Mutational analysis of a minibinder against a MarR-type protein

The target is an HTH marR-type domain-containing protein from Burkholderiales.

Target sequence: MPPARPPRLIFLLNTAQRRLQQLVAAEQLRLAHDNADAPSPAQGGLLFVLQDSDGRTMGEIAQALDLAPSAATGLVQRTEALGWVQRATCPEDARTQRVWLLPAGRDQLPLLRSAIQRINRRLTTGFSPDELATVARWLQRVQQTAQEPDAP

Starting binder sequence: SSPEERLRRRLRKAEELALEFERARNAGDKERMREVFRELNNLYEEMSAEADDSSESKEAKAILFFIILDFYFYMFGGDDDDD

Co-folded model of the target and the binder:
Amino acid sequence: MPPARPPRLIFLLNTAQRRLQQLVAAEQLRLAHDNADAPSPAQGGLLFVLQDSDGRTMGEIAQALDLAPSAATGLVQRTEALGWVQRATCPEDARTQRVWLLPAGRDQLPLLRSAIQRINRRLTTGFSPDELATVARWLQRVQQTAQEPDAP
Amino acid sequence: SSPEERLRRRLRKAEELALEFERARNAGDKERMREVFRELNNLYEEMSAEADDSSESKEAKAILFFIILDFYFYMFGGDDDDD
């Protein structure tokens, strides 16, 4: 029997990367169609922070997302305009505002989780955890090998 | 500069940030991971502000969108709380 040919890794990696881009673009478009106001990544981050611990102050949100105070305020305003969160003055301190996750905002979180899960299932179906660990190790090595070219 | 040159520059930056995140995650450096989130979100906002409707730009934005969301799942998702 002739020896098995090695995989054509340059072609496979380049083609797989292009197909992944098409797959995730289709998933993002699906999110927009399923709810006309799909969140931005920063708005998704805000919803995740509030799902973890609701009623956070503006300062706590800014710290959790590593945003300047003005950026956190703008993010909350844009998200509140969609009906996904609501600001309310703290009863104990009228100068403090807290942000609460509303039902419409909470409903976005399963849609985002499902989109990520669909992508991951399509990438991993048919492969064992050991096989996927080997692939991850190889991809990390490819990234490291290409990281510091010494010549122009 | 052309839209293609700006897109390539942004993709290189996104790649550098993804590598930085992996290094920070392996080191347990949560502060650095949050800083990478900020830079990735800024990059996404820059791409969204441009009037570039090419399929390449849309595909790049979608990749960045899911990279950032996956990072938020890692930070706030609580996947492995059985320890």
């Amino acid at each position: 029997m002739p020896p098995a040919r090695p995989p054509r890794l340059i072609f496979l990696l380049n083609t797989a990367q292009r197909r992944l881009q098409q797959l995730v673009a289709a998933e993002q478009l699906r999110l927009a169609h399923d709810n006309a106001d799909a969140p931005s990544p920063a708005q998704g981050g805000l919803l995740f922070v509030l799902q973890d611990s609701d009623g956070r102050t503006m300062g706590e949100i800014a710290q959790a997302l590593d945003l300047a105070p003005s950026a956190a305020t703008g993010l909350v305003q844009r998200t509140e305009a969609l009906g996904w969160v609501q600001r309310a003055t703290c009863p104990e301190d009228a100068r403090t505002q807290r942000v609460w996750l509303l039902p419409a905002g909470r409903d976005q979180l399963p849609l985002l989780r499902s989109a990520i899960q669909r992508i991951n299932r399509r990438l991993t179906t048919g492969f064992s955890p050991d096989e996927l660990a080997t692939v991850a190790r190889w991809l990390q090595r490819v990234q490291q090998t290409a990281q510091e070219p010494d010549a122009p | 500069s052309s839209p293609e040159e700006r897109l390539r520059r942004r993709l290189r930056k996104a790649e550098e940030l993804a590598l930085e995140f992996e290094r920070a995650r392996n080191a347990g450096d949560k502060e650095r991971m949050r800083e990478v989130f900020r830079e990735l979100n800024n990059l996404y906002e820059e791409m969204s502000a441009e009037a570039d409707d090419s399929s390449e730009s849309k595909e790049a934005k979608a990749i960045l969108f899911f990279i950032i969301l996956d990072f938020y799942f890692y930070m706030f998702g609580g996947d492995d709380d059985d320890d």

All structures are computed, and each verdict on whether a mutation strengthens, weakens or preserves binding is a prediction rather than a measurement.

With E22L and N26D in the binder, interaction with the target is predicted to be favoured. Both lie in the first helix. Glu22 only grazes target Gln140, and neither Leu22 nor either residue at position 26 makes a steady contact, so the contacts do not explain the gain. This design becomes the parent, the best so far, on which further mutations are made.

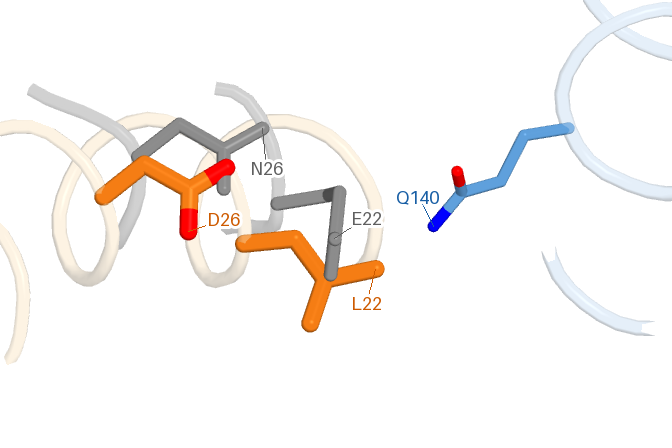
E22L and N26D with target Gln140, showing old side chains in gray, new ones in orange and target residues in blue. In every panel, a dashed line is a polar contact in that particular model; only those that persist from model to model count as bonds in the text.

Set against the parent, R38K with E45R and F66V is predicted to be far worse. No reliable bound structure emerges. In the parent's second helix, Arg38 forms a salt bridge with target Asp66 and a hydrogen bond to its backbone, while Glu45 has no steady partner. In the third helix, Phe66 lies against target Val24, Glu27, Gln28, Leu31, Ala115, Ile116 and Ile119. Valine is probably too small to fill this largely hydrophobic site, although the three mutations cannot be separated.

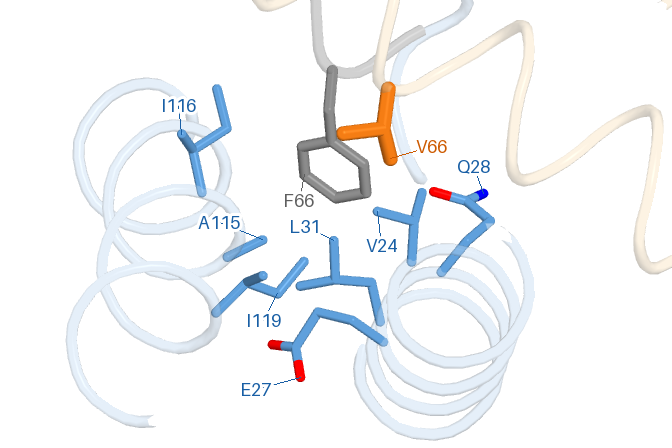
F66V with target Val24, Glu27, Gln28, Leu31, Ala115, Ile116 and Ile119.

It seems that R34Y, A62T and F66W, when placed in the parent, are unfavourable to predicted binding. Trp66 occupies much the same site as phenylalanine and adds hydrogen bonds to target Gln28 and the Val24 backbone, while binder Asp70 gains one to target Asn120. However, Thr62 loses alanine's contact with target Ala25, Tyr34 only brushes target Ala64 where arginine packed, and binder Tyr44 gives up its hydrogen bond to Gln28. The larger side chains may disturb a close fit.

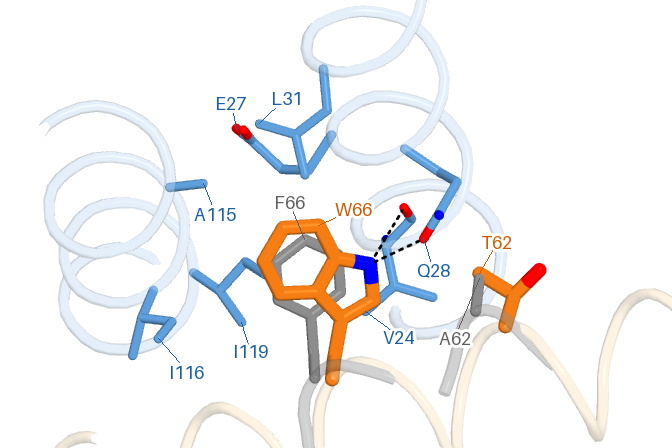
F66W and A62T with target Val24, Glu27, Gln28, Leu31, Ala115, Ile116 and Ile119.

For R34E with F73Y, the predicted outcome is a large loss of affinity. Glu34 brings a negative charge close to target Asp66, and binder Arg38 and Asn41 lose their hydrogen bonds to the target backbone. In the third helix, Tyr73 retains phenylalanine's contacts with target Phe48, Arg113 and Ile116 but not Leu112, though binder Leu69 packs more widely. Charge repulsion and a hydroxyl in nonpolar surroundings are both plausible causes.

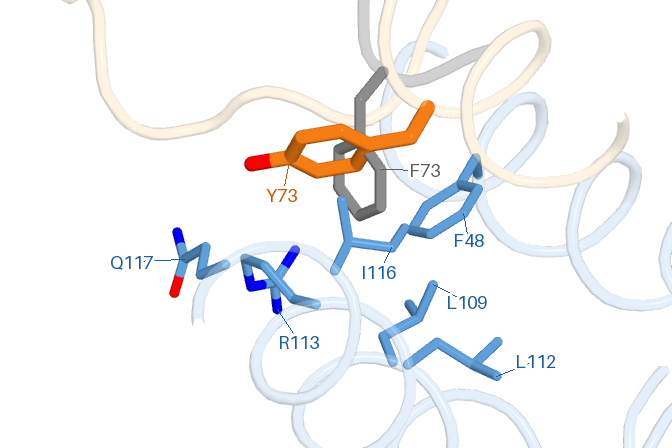
F73Y with target Phe48, Leu109, Leu112, Arg113, Ile116 and Gln117.

It would seem that N41F and Y72N leave predicted affinity much lower. The complex cannot be modelled with confidence. In the parent, Asn41 of the second helix hydrogen-bonds to the backbone of target Ala42, which a phenylalanine side chain cannot do. Tyr72 of the third helix covers target Gly45, Phe48 and Leu65, a surface for which asparagine is probably too short and polar.

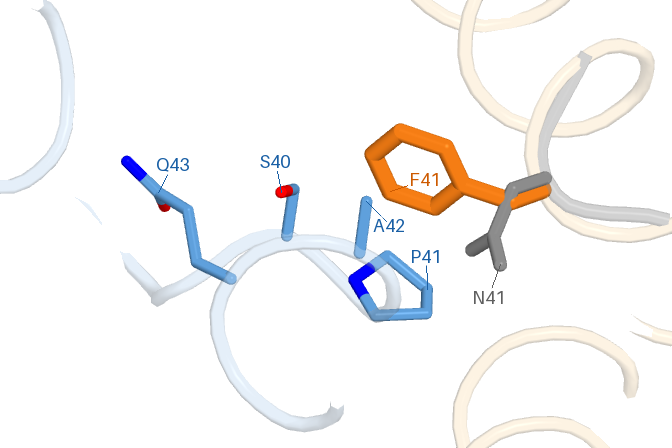
N41F, with the variant laid onto the parent's pose, beside target Ser40, Pro41, Ala42 and Gln43.

For the F66V and D83F variant, the predicted strength of binding shrinks sharply. Again there is no dependable binding mode. Asp83 ends the binder's tail and has no steady target contact, so suspicion falls mainly on the loss of the Phe66 ring, a change shared with the earlier valine design.

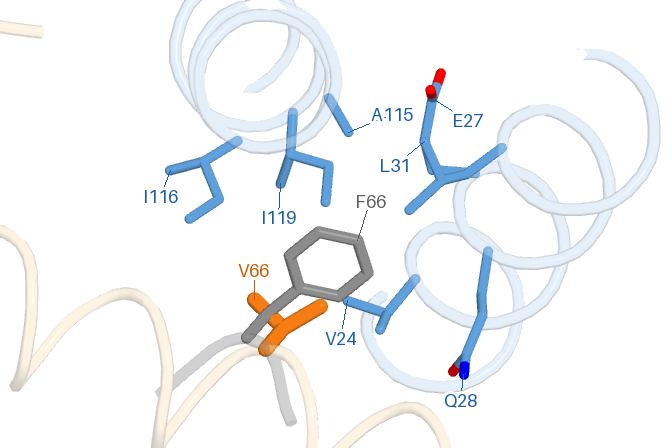
F66V among target Val24, Glu27, Gln28, Leu31, Ala115, Ile116 and Ile119.

Under N41S and I68N, interaction with the target is predicted to be strongly disfavoured. The binder's placement becomes uncertain. Serine can form hydrogen bonds but may not reach the backbone of target Ala42 as Asn41 does. In the third helix, asparagine replaces the hydrophobic side chain that Ile68 rests on target Pro41. Both mutations could thus loosen the hold on the same short stretch of target.

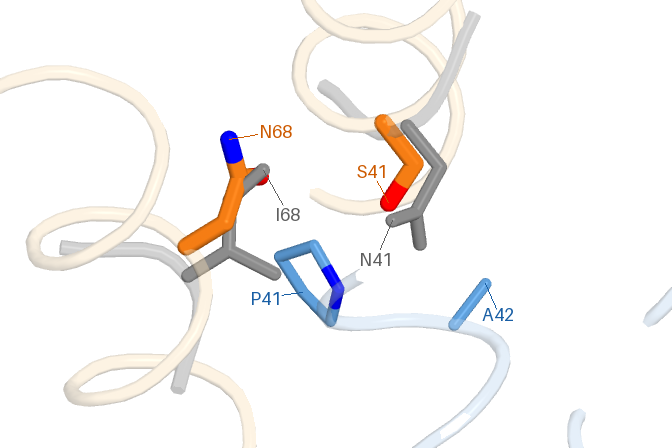
N41S and I68N with target Pro41 and Ala42.

Relative to the parent, R38E with Y44V and D83E is computed to be far worse. No convincing complex is obtained. Glu38 replaces the salt-bridge partner of target Asp66 with a like charge. In the same helix, valine removes the ring with which Tyr44 meets target Ser40 and Pro41, along with its hydrogen bond to target Gln28. Either seems more consequential than the conservative change in the tail.

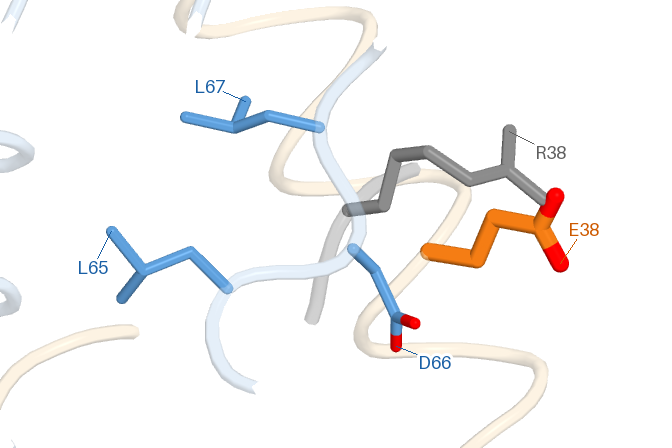
R38E with target Leu65, Asp66 and Leu67.

Introduced together, L19F and R38M appear unfavourable to predicted binding. Phe19 in the first helix packs against target Gln143, which leucine only skims. Met38 lies against target Ala64 and Asp66 but can form neither arginine's salt bridge nor its hydrogen bond. Elsewhere, binder Leu69 and Asp70 gain contacts, while Arg34, Tyr44 and Ala62 lose some. The result suggests that packing alone does not replace arginine's polar interactions, although L19F may contribute.

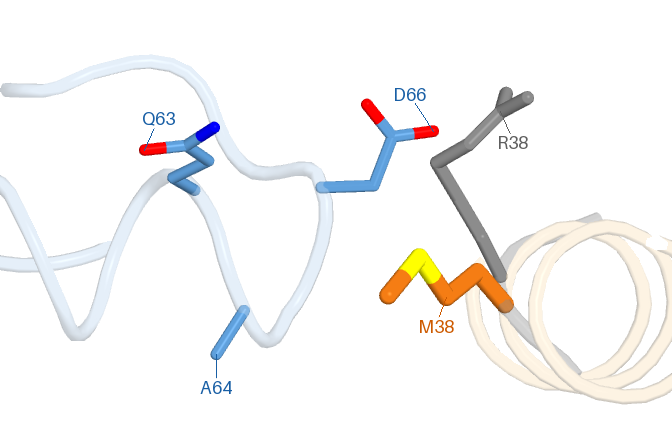
R38M, with the parent laid onto the new pose, beside target Gln63, Ala64 and Asp66.

The predicted outcome for N41K, Y44E and Y72L is a large loss of affinity. The model finds no secure placement. Long, charged side chains replace Asn41 and Tyr44 near target Pro41 and Ala42, where the parent offers a compact amide and a ring. Leu72 remains hydrophobic but lacks tyrosine's flat face for target Gly45 and Phe48. Any of these could be responsible.

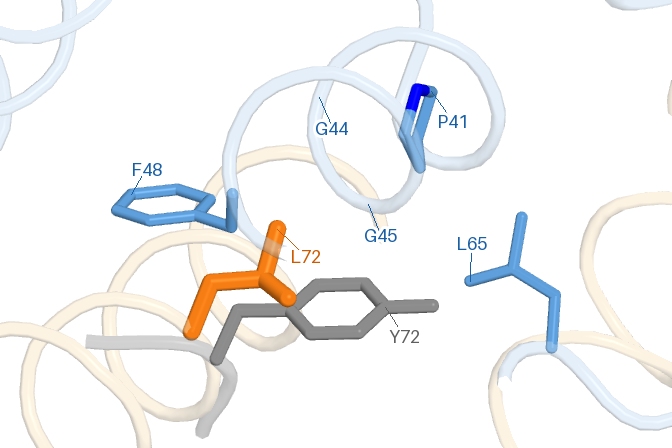
Y72L with target Pro41, Gly44, Gly45, Phe48 and Leu65.

R34Y, Y44K and I63Y would seem to leave predicted affinity much lower. This design also lacks a trustworthy bound structure. In the parent's third helix, Ile63 fits against target Leu20, Gln21 and Val24, where tyrosine may be too bulky. Tyr44 is again replaced, and an earlier design carrying R34Y still had a defined binding mode, which casts more suspicion on positions 44 and 63.

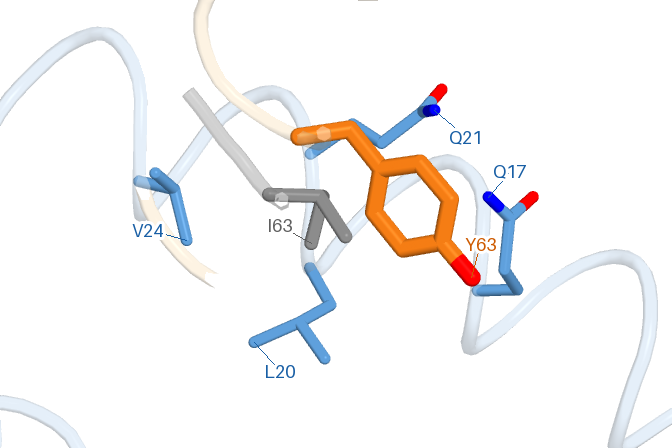
I63Y with target Gln17, Leu20, Gln21 and Val24.

With E35Q, I63K and F65W, the predicted strength of binding falls steeply. Lys63 abandons isoleucine's packing and only grazes target Gln17 and Gln21. Nearby, Trp65 keeps phenylalanine's contacts with target Gln28, Leu31 and Pro41, and adds Leu112 and a hydrogen bond to the Pro39 backbone. Position 35, in the second helix, remains marginal to target Asp66. Binder Arg38 and Tyr44 lose hydrogen bonds, and Glu59 leaves target Gln21. Lost hydrophobic packing at position 63 is a likely cause, though tryptophan may also displace the binder.

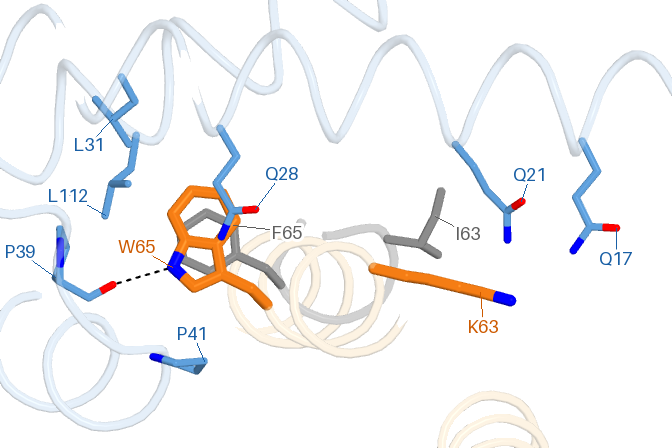
F65W and I63K with target Gln17, Gln21, Gln28, Leu31, Pro39, Pro41 and Leu112.

Under the E59Q and L69I variant, interaction with the target is predicted to be favoured. Both mutations lie in the third helix. Gln59 keeps glutamate's contact with target Gln21 without the charge, and Ile69 reaches target Ile116 as well as Leu112. Binder Arg38, Asn41 and Phe76 also gain contacts with target Leu67, Pro41 and Asp52, respectively. The pair may seat the binder more snugly, and this design becomes the parent.

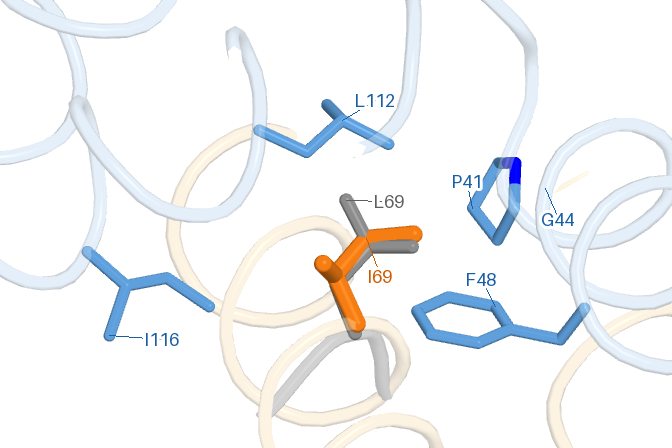
L69I with target Pro41, Gly44, Phe48, Leu112 and Ile116.

Compared with this parent, E31K with F37L and D80S is predicted to be better. Positions 31 and 37 lie in the second helix and position 80 in the tail. None touches the target steadily before or after, so any explanation, such as altered binder packing or reduced negative charge, is speculative. All three are carried into the new parent.

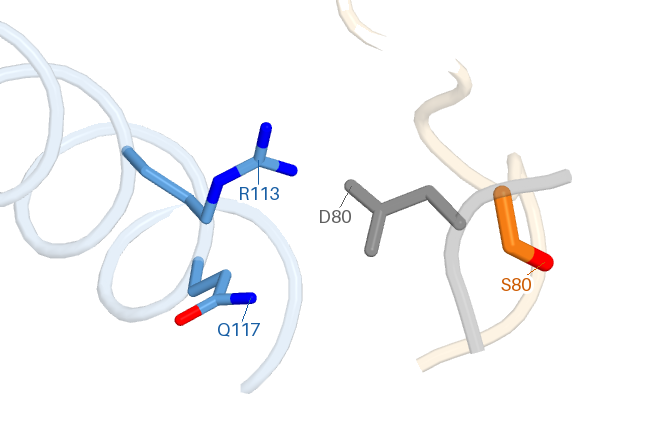
D80S with target Arg113 and Gln117.

It seems that R8A and R34Q, when placed in the parent, are inconsequential for predicted binding. Position 8, in the first helix, makes no steady contact in either form. Gln34 trades arginine's packing on target Ala64 for glancing contacts with Gln63, Ala64 and Asp66. A positive charge here therefore appears dispensable, and the parent is retained.

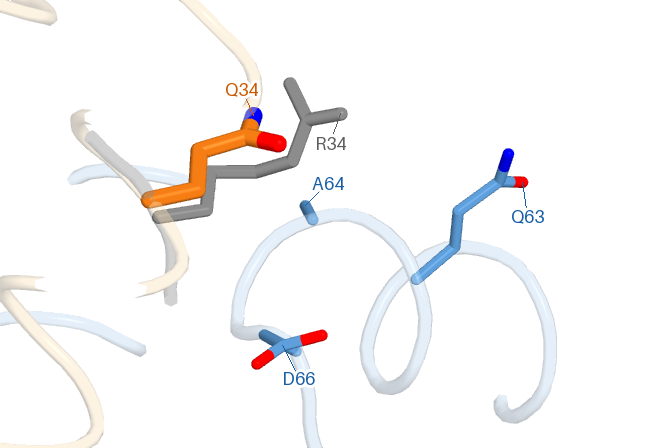
R34Q with target Gln63, Ala64 and Asp66.

For L40M with Y72F, the predicted outcome is a loss of affinity. Position 40, in the second helix, has no steady target contact either way. Phe72 keeps tyrosine's contacts with target Gly45 and Phe48 and adds Leu65, so the contacts do not account for the loss. The missing hydroxyl or altered packing within the binder could be responsible.

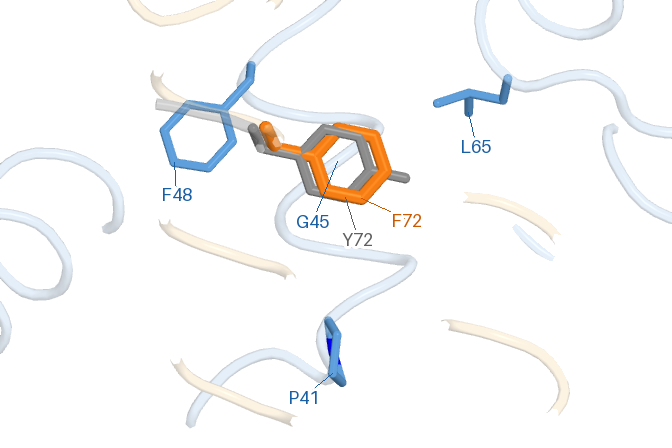
Y72F with target Pro41, Gly45, Phe48 and Leu65.

The best design overall carries E22L, N26D, E31K, F37L, E59Q, L69I and D80S. It is predicted to bind far better than the starting binder, with a confidently modelled interface.

Final binder sequence: SSPEERLRRRLRKAEELALEFLRARDAGDKKRMREVLRELNNLYEEMSAEADDSSESKQAKAILFFIIIDFYFYMFGGDSDDD

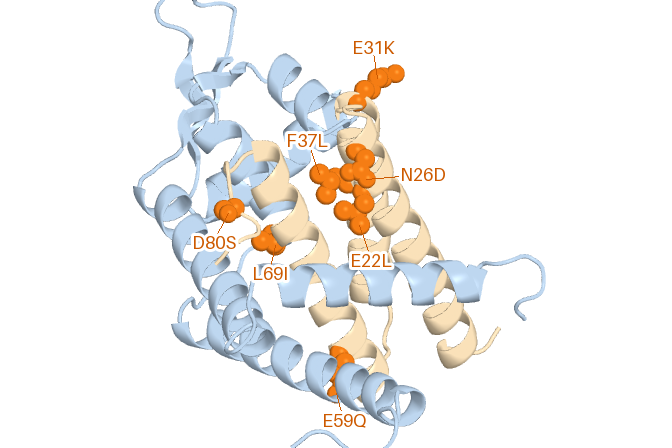
The final complex, with the target in pale blue, the binder in pale orange and side chains that differ from the start as orange spheres.

For this target, the predictions favour a hydrophobic face on the binder's third helix, although every design combines mutations and individual preferences remain inferences. Phe66 fills the site around target Val24, Leu31 and Ile116, with small Ala62 and aliphatic Ile63 also against Val24. Phe65 and Ile68 meet target Pro41, Ile69 spans target Leu112 and Ile116, and Tyr72, Phe73 and Phe76 gather around target Phe48. Neutral Gln59 suits the edge at target Gln21. From the second helix, the predictions favour Arg38 for target Asp66, the Asn41 amide for the target Ala42 backbone and the Tyr44 ring against target Pro41.

They disfavour acidic residues at binder positions 34 and 38, a smaller or larger side chain at 66, lysine or tyrosine at 63, added polarity at 68 or 73, and replacement of Asn41, Tyr44 or Tyr72. Added hydrogen bonds do not guarantee a predicted gain, and the improvements come instead from conservative mutations at the interface and from positions with no steady target contact.